A phenylalanine on a helix of the target, a C-type lectin domain-containing protein from the oyster Crassostrea gigas, lay against several side chains of an 89-residue, three-helix minibinder.

Target sequence: MKKHFYLFIYLVFGTSGISTDCPDNWIRFADSCYLFMTRYPMQWIEAMTFCKTFDAKLAEVETHPEDTFIRHEARVYGAYKESFWIGGNDLISEGKWMWMTSHTPLHYTNWAHGEPSNEFGGEHCMSLLFYTDYHWNDERCKTVLPFICEKETSSPALGMLVG

Starting binder: EEEDIEELKELLQEAFEAFQEEAQKLMDFVEEEGGGSVDEDTAEMAALLARAYSQASDELFEEYVDDNGLDIDDEDVQKLAQVVYIELM

Computed backbone of the complex, before any changes:
């Protein structure tokens, strides 16, 4: 059986290793599954590590429709009393915000008014800020917050099958 | 600074590999028993694992800081740890 034929089978018929549905307790939007973790608030690094346990990342908000979905769910899960970590940071180079896993600059942005301010230094991690209707904020990475994990349902296995 | 990042990555590599091994066991359990669902018990185990890894890494980092005469409370020293964590992941 040729490698190209095997890859074709996986792309067309063999998506059994790639679910388009999300597991229970994850919420689907487009090609991703999202977990809103409010029970175990953590520092940004720990939240990232939690997400990685499930082959997921801290959420990366790349489009207006995705932002609309995430903010809608954040209002429900956070009840306007809890903020959420997401994957944006400027840890590598201050002032240059990027998504952690994709290593891409921000194209779409939805910063709260006046943010990122970094008035004191040390605010290198991105959160959805509850009192700004979950617009983006720069926050101290050691702050303990709820967080959002995201994993893709359709892409990672494709990269593994290319040969 | 780049030398400090690389040295610290080597120091933390064993802790990271131990985390990856335990995370894979948990993920395998979730896939076989729960169909990929993260229920309350699985979330608790993942939280404990994430905190244990963070604690082990912090202890190694503090030892590095002491060995190199650095100030653990220096903002640049704290940022170094976070950058290394990101680069390992």
């Amino acid at each position: 059986m040729k490698k190209h034929f095997y890859l074709f089978i996986y792309l067309v018929f063999g998506t059994s290793g790639i679910s388009t549905d999300c597991p229970d307790n994850w919420i689907r939007f487009a090609d991703s599954c999202y977990l809103f973790m409010t029970r175990y608030p953590m520092q940004w690094i720990e939240a990232m590590t939690f997400c990685k346990t499930f082959d997921a990342k801290l959420a990366e908000v790349e489009t207006h429709p995705e932002d609309t979905f995430i903010r809608h769910e954040a209002r429900v899960y956070g009840a306007y009393k809890e903020s959420f970590w997401i994957g944006g940071n400027d840890l590598i180079s201050e002032g240059k915000w990027m998504w952690m896993t994709s290593h891409t600059p921000l194209h779409y942005t939805n910063w709260a008014h006046g943010e990122p301010s970094n008035e004191f230094g040390g605010e290198h991690c991105m959160s959805l800020l509850f009192y700004t209707d979950y617009h983006w904020n720069d926050e101290r990475c050691k702050t303990v917050l709820p967080f959002i994990c995201e994993k893709e349902t359709s892409s990672p296995a494709l990269g593994m099958l290319v040969g | 600074e780049e030398e400090d990042i690389e040295e610290l990555k080597e120091l933390l590599q064993e802790a990271f590999e131990a985390f990856q091994e335990e995370a894979q066991k948990l993920m395998d359990f979730v896939e076989e028993e729960g169909g990929g669902s993260v229920d309350e018990d699985t979330a608790e185990m993942a939280a404990l694992l994430a905190r244990a890894y963070s604690q082990a890494s912090d202890e190694l980092f503090e030892e590095y800081v002491d060995d190199n005469g650095l100030d653990i409370d220096d903002e640049d020293v704290q940022k170094l740890a976070q950058v290394v964590y990101i680069e390992l992941m």

All structures and binding effects described here were computed, and experiments would be needed to confirm them.

That residue, Phe54, shared its helix with Thr49, Phe50 and Thr53, and this target surface met the binder's first two helices. The binder's third helix reached the target's Trp44, Ile45 and Leu91. Each mutant was compared with the parent sequence, the best design up to that point.

The A46T+M89H mutant, modelled with the target, was seemingly a much weaker binder. In the binder's second helix, Thr46 kept alanine's contacts with target Phe50 and Phe54 and added Thr53. At the binder's C-terminus, Met89 had lain against target Met48, Thr49 and Lys52, with a backbone hydrogen bond to Lys52, whereas histidine retained only Met48. Either crowding at 46 or lost packing at 89 could have been responsible.

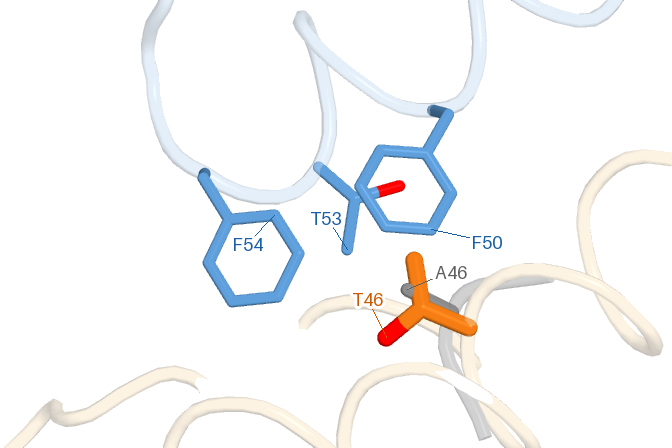
A46T beside target Phe50, Thr53 and Phe54, with the old side chain gray, the new one orange and target residues blue. These views use one predicted model apiece and draw its polar contacts as dashes; some don't hold up in repeat predictions, and the text doesn't count them.

With M27L+Q82E, predicted binding improved, and this mutant became the parent sequence. Leu27 in the first helix touched target Phe54, as methionine had, and Glu82 in the third touched target Leu91, as glutamine had. The unchanged partners offered no explanation, although leucine, being less flexible than methionine, generally loses less freedom on packing.

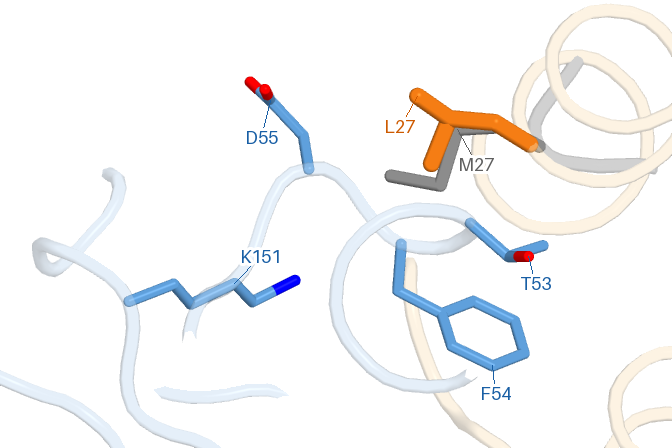
M27L with target Thr53, Phe54, Asp55 and Lys151.

For E75Y, the computed verdict on binding was essentially no change, so the substitution was not kept. Glu75 in the third helix had only grazed target Gly121 and Gly122. Tyrosine rested against both and against target His124, to which it also formed a hydrogen bond. Extra contact with this edge of the site evidently brought little benefit.

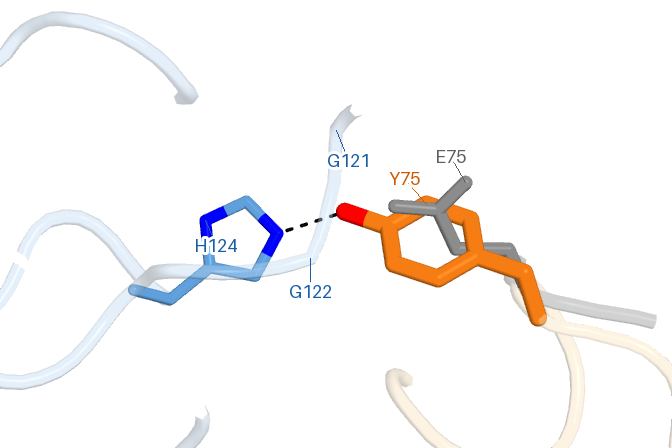
E75Y near target Gly121, Gly122 and His124.

Once L27I+I86W was introduced, binding was expected to fall far below that of the parent sequence. Ile27 touched target Thr53 instead of Phe54. In the third helix, Trp86 gave up isoleucine's contacts with target Trp44 and Leu91 for Ile92, Met100 and His103, suggesting that the indole was too large for the original space. The binder's Ser37, in the loop after the first helix, also lost hydrogen bonds to target Asp24 and Asn25. Neither substitution could be blamed alone.

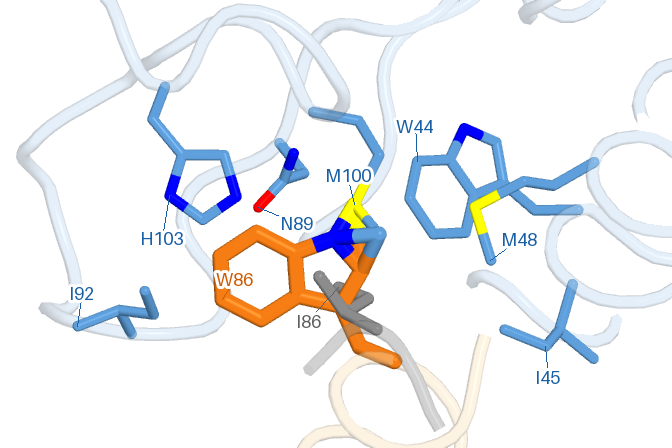
I86W among target Trp44, Ile45, Met48, Ile92, Met100 and His103.

In comparison to the parent sequence, the binder carrying E40D showed no real change in predicted affinity and was set aside. At the start of the second helix, aspartate preserved glutamate's packing and salt bridge with target Arg39 and added a hydrogen bond to target Tyr40. Either length of acidic side chain appeared to serve.

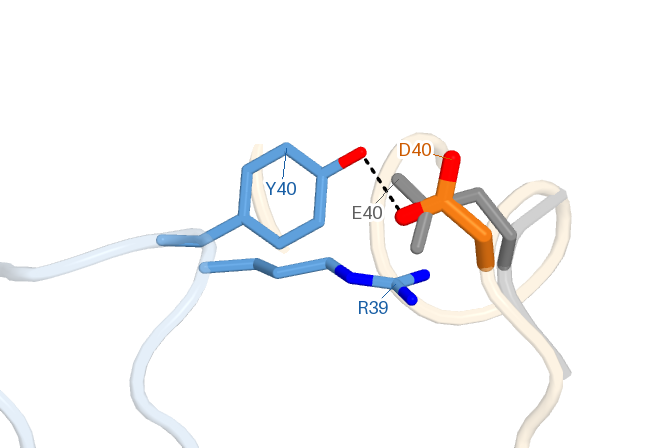
E40D with target Arg39 and Tyr40.

Modelled in the complex, L26K+E44R appeared to be a far weaker binder. Leu26 in the first helix had packed against target Thr53 and Phe54, but lysine found no stable partner. The binder's Phe19, Ala23 and Leu27 lost their contacts with target Thr49, Thr53 and Phe54 as well. In the second helix, Arg44 still touched target Tyr40, as glutamate had. A charge on the nonpolar face of the first helix probably loosened it, though the charge reversal at 44 may have contributed.

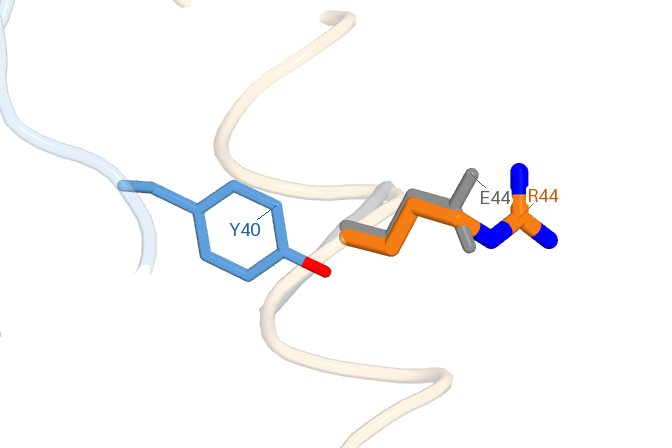
E44R beside target Tyr40.

With L27Y+A43L, computed binding weakened sharply. Tyr27 lost leucine's hold on target Phe54 and only brushed Thr53 and Lys151. In the second helix, Ala43 had sat against target Tyr40, whereas leucine reached Met37 and Phe54. The binder's Ser37 lost its hydrogen bonds to target Asn25 and the Asp24 backbone, bonding to the Asp24 side chain instead. Two larger residues may have been more than this closely fitted region could accept.

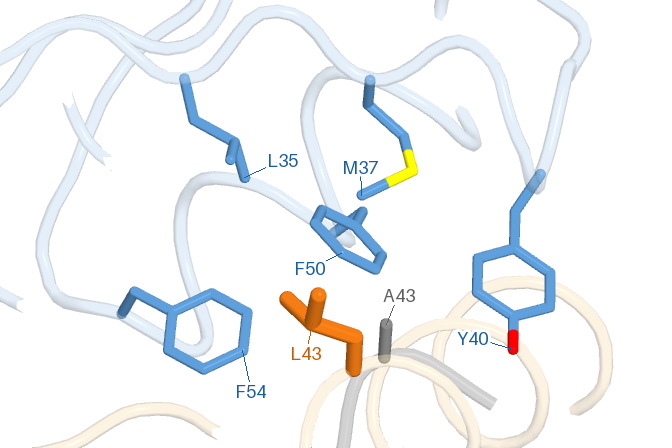
A43L among target Leu35, Met37, Tyr40, Phe50 and Phe54.

The prediction for E75T+M89Q was much weaker binding than for the parent sequence. Thr75 formed a hydrogen bond to target His124, which glutamate had not. Gln89, however, scarcely reached target Lys52 and lost methionine's packing on Met48 and Thr49. Contacts also disappeared at the binder's Leu26, Ser37 and Lys79. A polar replacement for Met89 had now twice accompanied a large decline, which suggested a need for nonpolar character there, although each mutant held a second substitution.

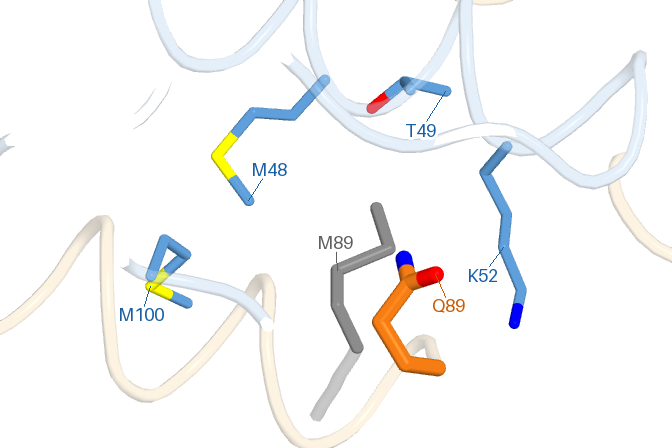
M89Q with target Met48, Thr49, Lys52 and Met100.

When L27M was made on its own, binding was expected to decrease, and leucine was retained. Both side chains touched target Phe54, so the difference presumably lay in shape or flexibility. This reversion left the binder's Glu82 in place, indicating that leucine had contributed to the gain predicted for M27L+Q82E.

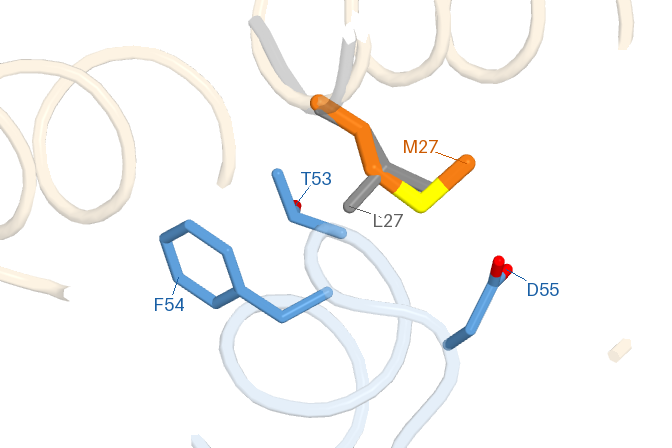
L27M beside target Thr53, Phe54 and Asp55.

Relative to the parent sequence, the binder carrying A46G gained predicted affinity, and it became the new parent. Alanine had packed against target Phe50 and Phe54, while glycine hardly touched either, and the binder's Ala50 lost contact with target Met42. Yet the binder's Val30 now reached target Phe54, and its Tyr85 gained packing on target Met48 and a hydrogen bond to Thr49. Glycine usually destabilizes a helix, but removing a methyl group here may have let the surrounding surfaces settle closer. The earlier result with the bulkier threonine was consistent with this reading.

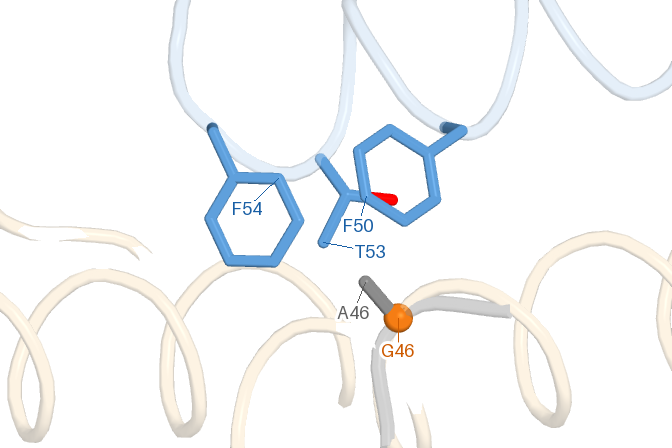
A46G with target Phe50, Thr53 and Phe54.

The modelled F19Y+A81G mutant was seemingly a stronger binder and took over as the parent sequence. Phe19 in the first helix had simply rested on target Thr49. Tyrosine kept that contact and added hydrogen bonds to the backbone of Thr49 and Thr53 and to the Thr53 side chain. Position 81, in the third helix, had no lasting target contact as either alanine or glycine. The new hydroxyl was the likelier cause, but the two substitutions were never separated.

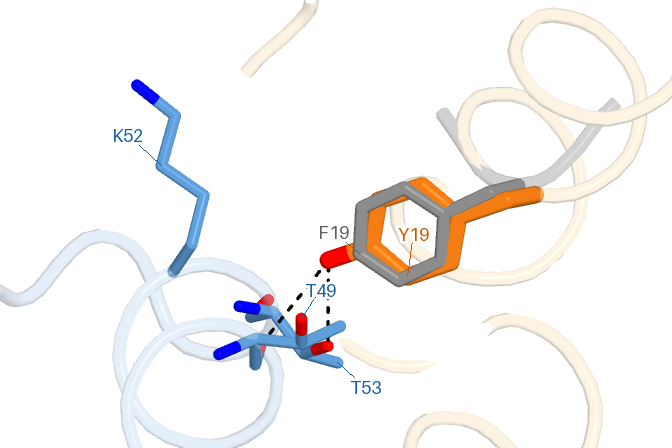
F19Y beside target Thr49, Lys52 and Thr53.

With M89L, predicted binding held steady, and methionine stayed. Leucine covered the same target residues, Met48, Thr49 and Lys52, without the backbone hydrogen bond to Lys52. Set beside the histidine and glutamine mutants, this suggested that nonpolar packing mattered more at the C-terminus than that bond.

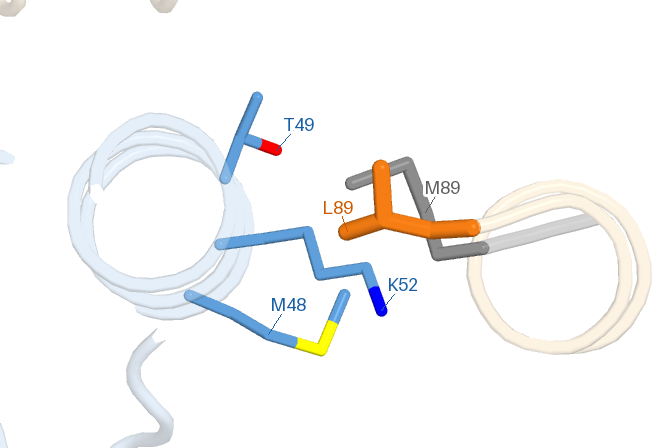
M89L against target Met48, Thr49 and Lys52.

K79R was computed to leave binding about where it was, and was not adopted. Lys79 in the third helix packed against target Leu91 and donated a hydrogen bond to its backbone. Arginine did both and also bonded to the backbone of target Ile92. The extra bond may have been offset by the cost of ordering and desolvating the side chain.

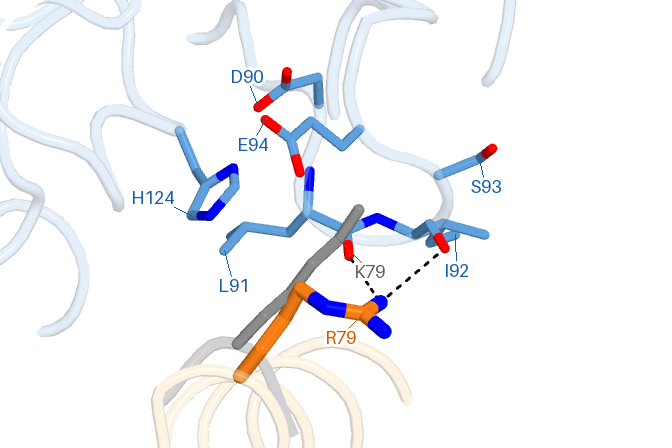
K79R along target Asp90, Leu91, Ile92, Ser93 and Glu94, with His124.

Once Y85Q was introduced, binding was expected to stay level, leaving the parent sequence unchanged. Near the end of the third helix, glutamine kept tyrosine's contact with target Ile45 but lost Met48 and the hydrogen bond to Thr49. The binder's Ala50, Ser54 and Glu75 gained contacts with target Met42, Glu46 and Gly122, respectively, perhaps in compensation. The aromatic ring appeared dispensable.

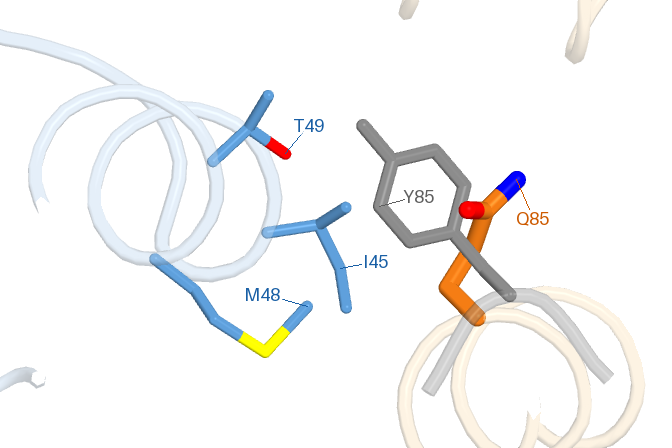
Y85Q with target Ile45, Met48 and Thr49.

Compared with the parent sequence, the binder carrying L27E+Y85F showed a loss of predicted affinity. Glu27 touched target Phe54 and Asp55, as leucine did in this parent, but placed a negative charge close to that of Asp55. Phe85 kept the packing on target Ile45 and Met48 and lost the hydrogen bond to Thr49. Since Y85Q had shed that bond without penalty, repulsion at 27 was the more plausible cause.

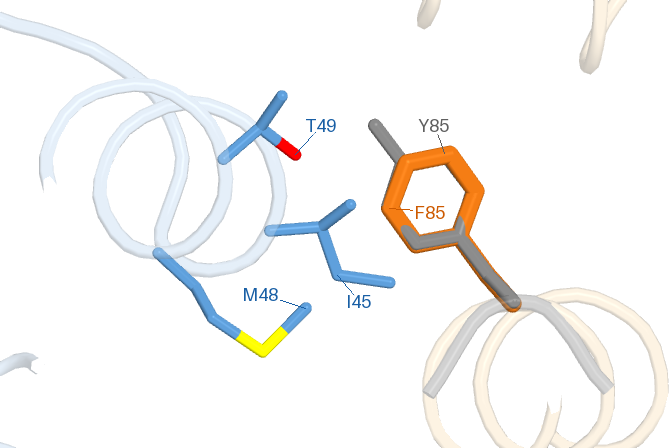
Y85F with target Ile45, Met48 and Thr49.

In the modelled complex, A23L+V38L seemed a much weaker binder. Leu23 in the first helix touched target Thr53, as alanine had, but the binder's Tyr19 lost its bond to the Thr53 backbone. In the following loop, Leu38 kept valine's contacts with target Asn25, Leu35 and Phe54 but lost Trp26, and the binder's Ser37 lost its hydrogen bonds to target Asp24 and Asn25. Added bulk at either position may have pushed neighbouring residues out of place.

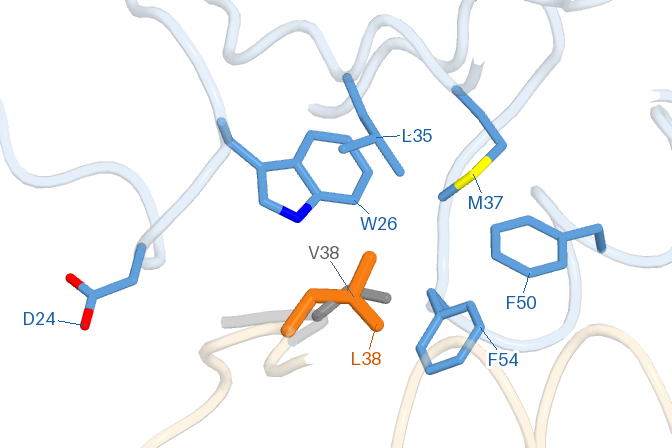
V38L among target Asp24, Trp26, Leu35, Met37, Phe50 and Phe54.

With D4L+A50V, computed binding was little altered, and neither substitution was kept. Position 4, near the binder's N-terminus, had no persistent target contact before or after. In the second helix, Val50 added target Glu46 to alanine's contacts with Thr49 and Phe50, while the binder's Ala47 lost contact with Phe50. One contact seemed to have been traded for another.

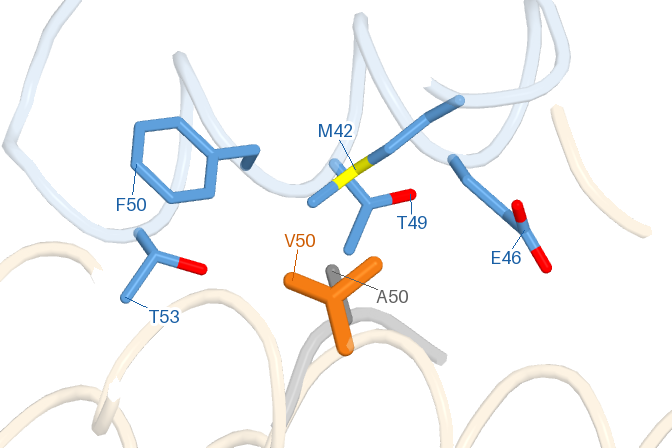
A50V with target Met42, Glu46, Thr49, Phe50 and Thr53.

For L26V+A50V, the prediction was about the same binding as for the parent sequence, which was retained. Val50 repeated the same exchange of contacts. Val26 touched target Thr53 and Phe54, where leucine in this parent touched only Phe54. Unlike lysine, a smaller nonpolar residue appeared acceptable at 26.

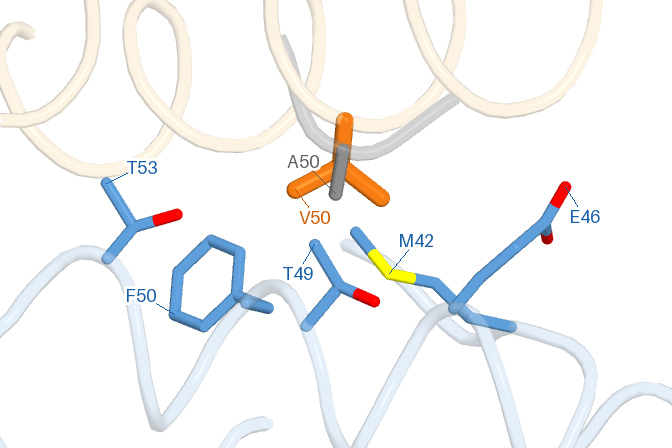
A50V, from the L26V+A50V mutant, with target Met42, Glu46, Thr49, Phe50 and Thr53.

The best design overall therefore carried F19Y+M27L+A46G+A81G+Q82E. It was predicted to bind far better than the starting binder, and its interface was modelled with confidence.

Final binder: EEEDIEELKELLQEAFEAYQEEAQKLLDFVEEEGGGSVDEDTAEMGALLARAYSQASDELFEEYVDDNGLDIDDEDVQKLGEVVYIELM

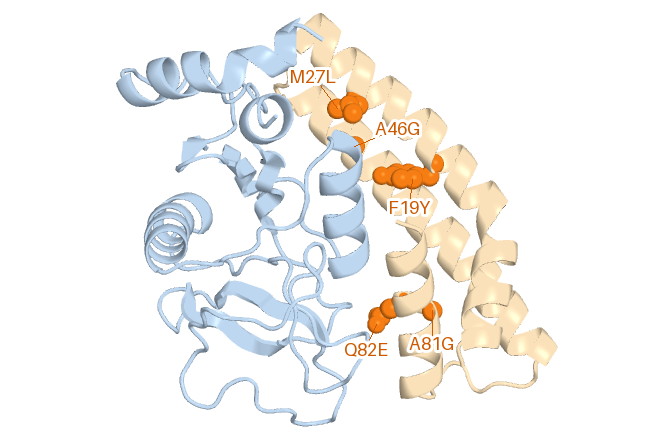
The final complex, with the target pale blue, the binder pale orange and the side chains that differ from the start shown as orange spheres.

The predictions favored a close, largely nonpolar fit around the target's Phe50, Thr53 and Phe54. On the binder, this meant leucine at 27, leucine or valine at 26, glycine at 46, and small residues at 23 and 43. Tyrosine at 19 supplied hydrogen bonds to target Thr49 and Thr53, while Ser37 and Val38 held the target segment from Asp24 to Trp26. At the other end of the site, the favored designs had isoleucine at 86 against target Trp44 and Leu91, and methionine or leucine at 89 against target Met48, Thr49 and Lys52. Either acidic residue at 40 suited target Arg39, and either lysine or arginine at 79 suited the target's Leu91 backbone.

Extra hydrogen bonds from binder positions 40, 75 and 79 brought no predicted gain, and positions 50 and 85 tolerated some change. The features to avoid, inferred mostly from paired substitutions, were charge at 26 or 27, polar residues at 89, and added bulk at 23, 27, 38, 43, 46 or 86.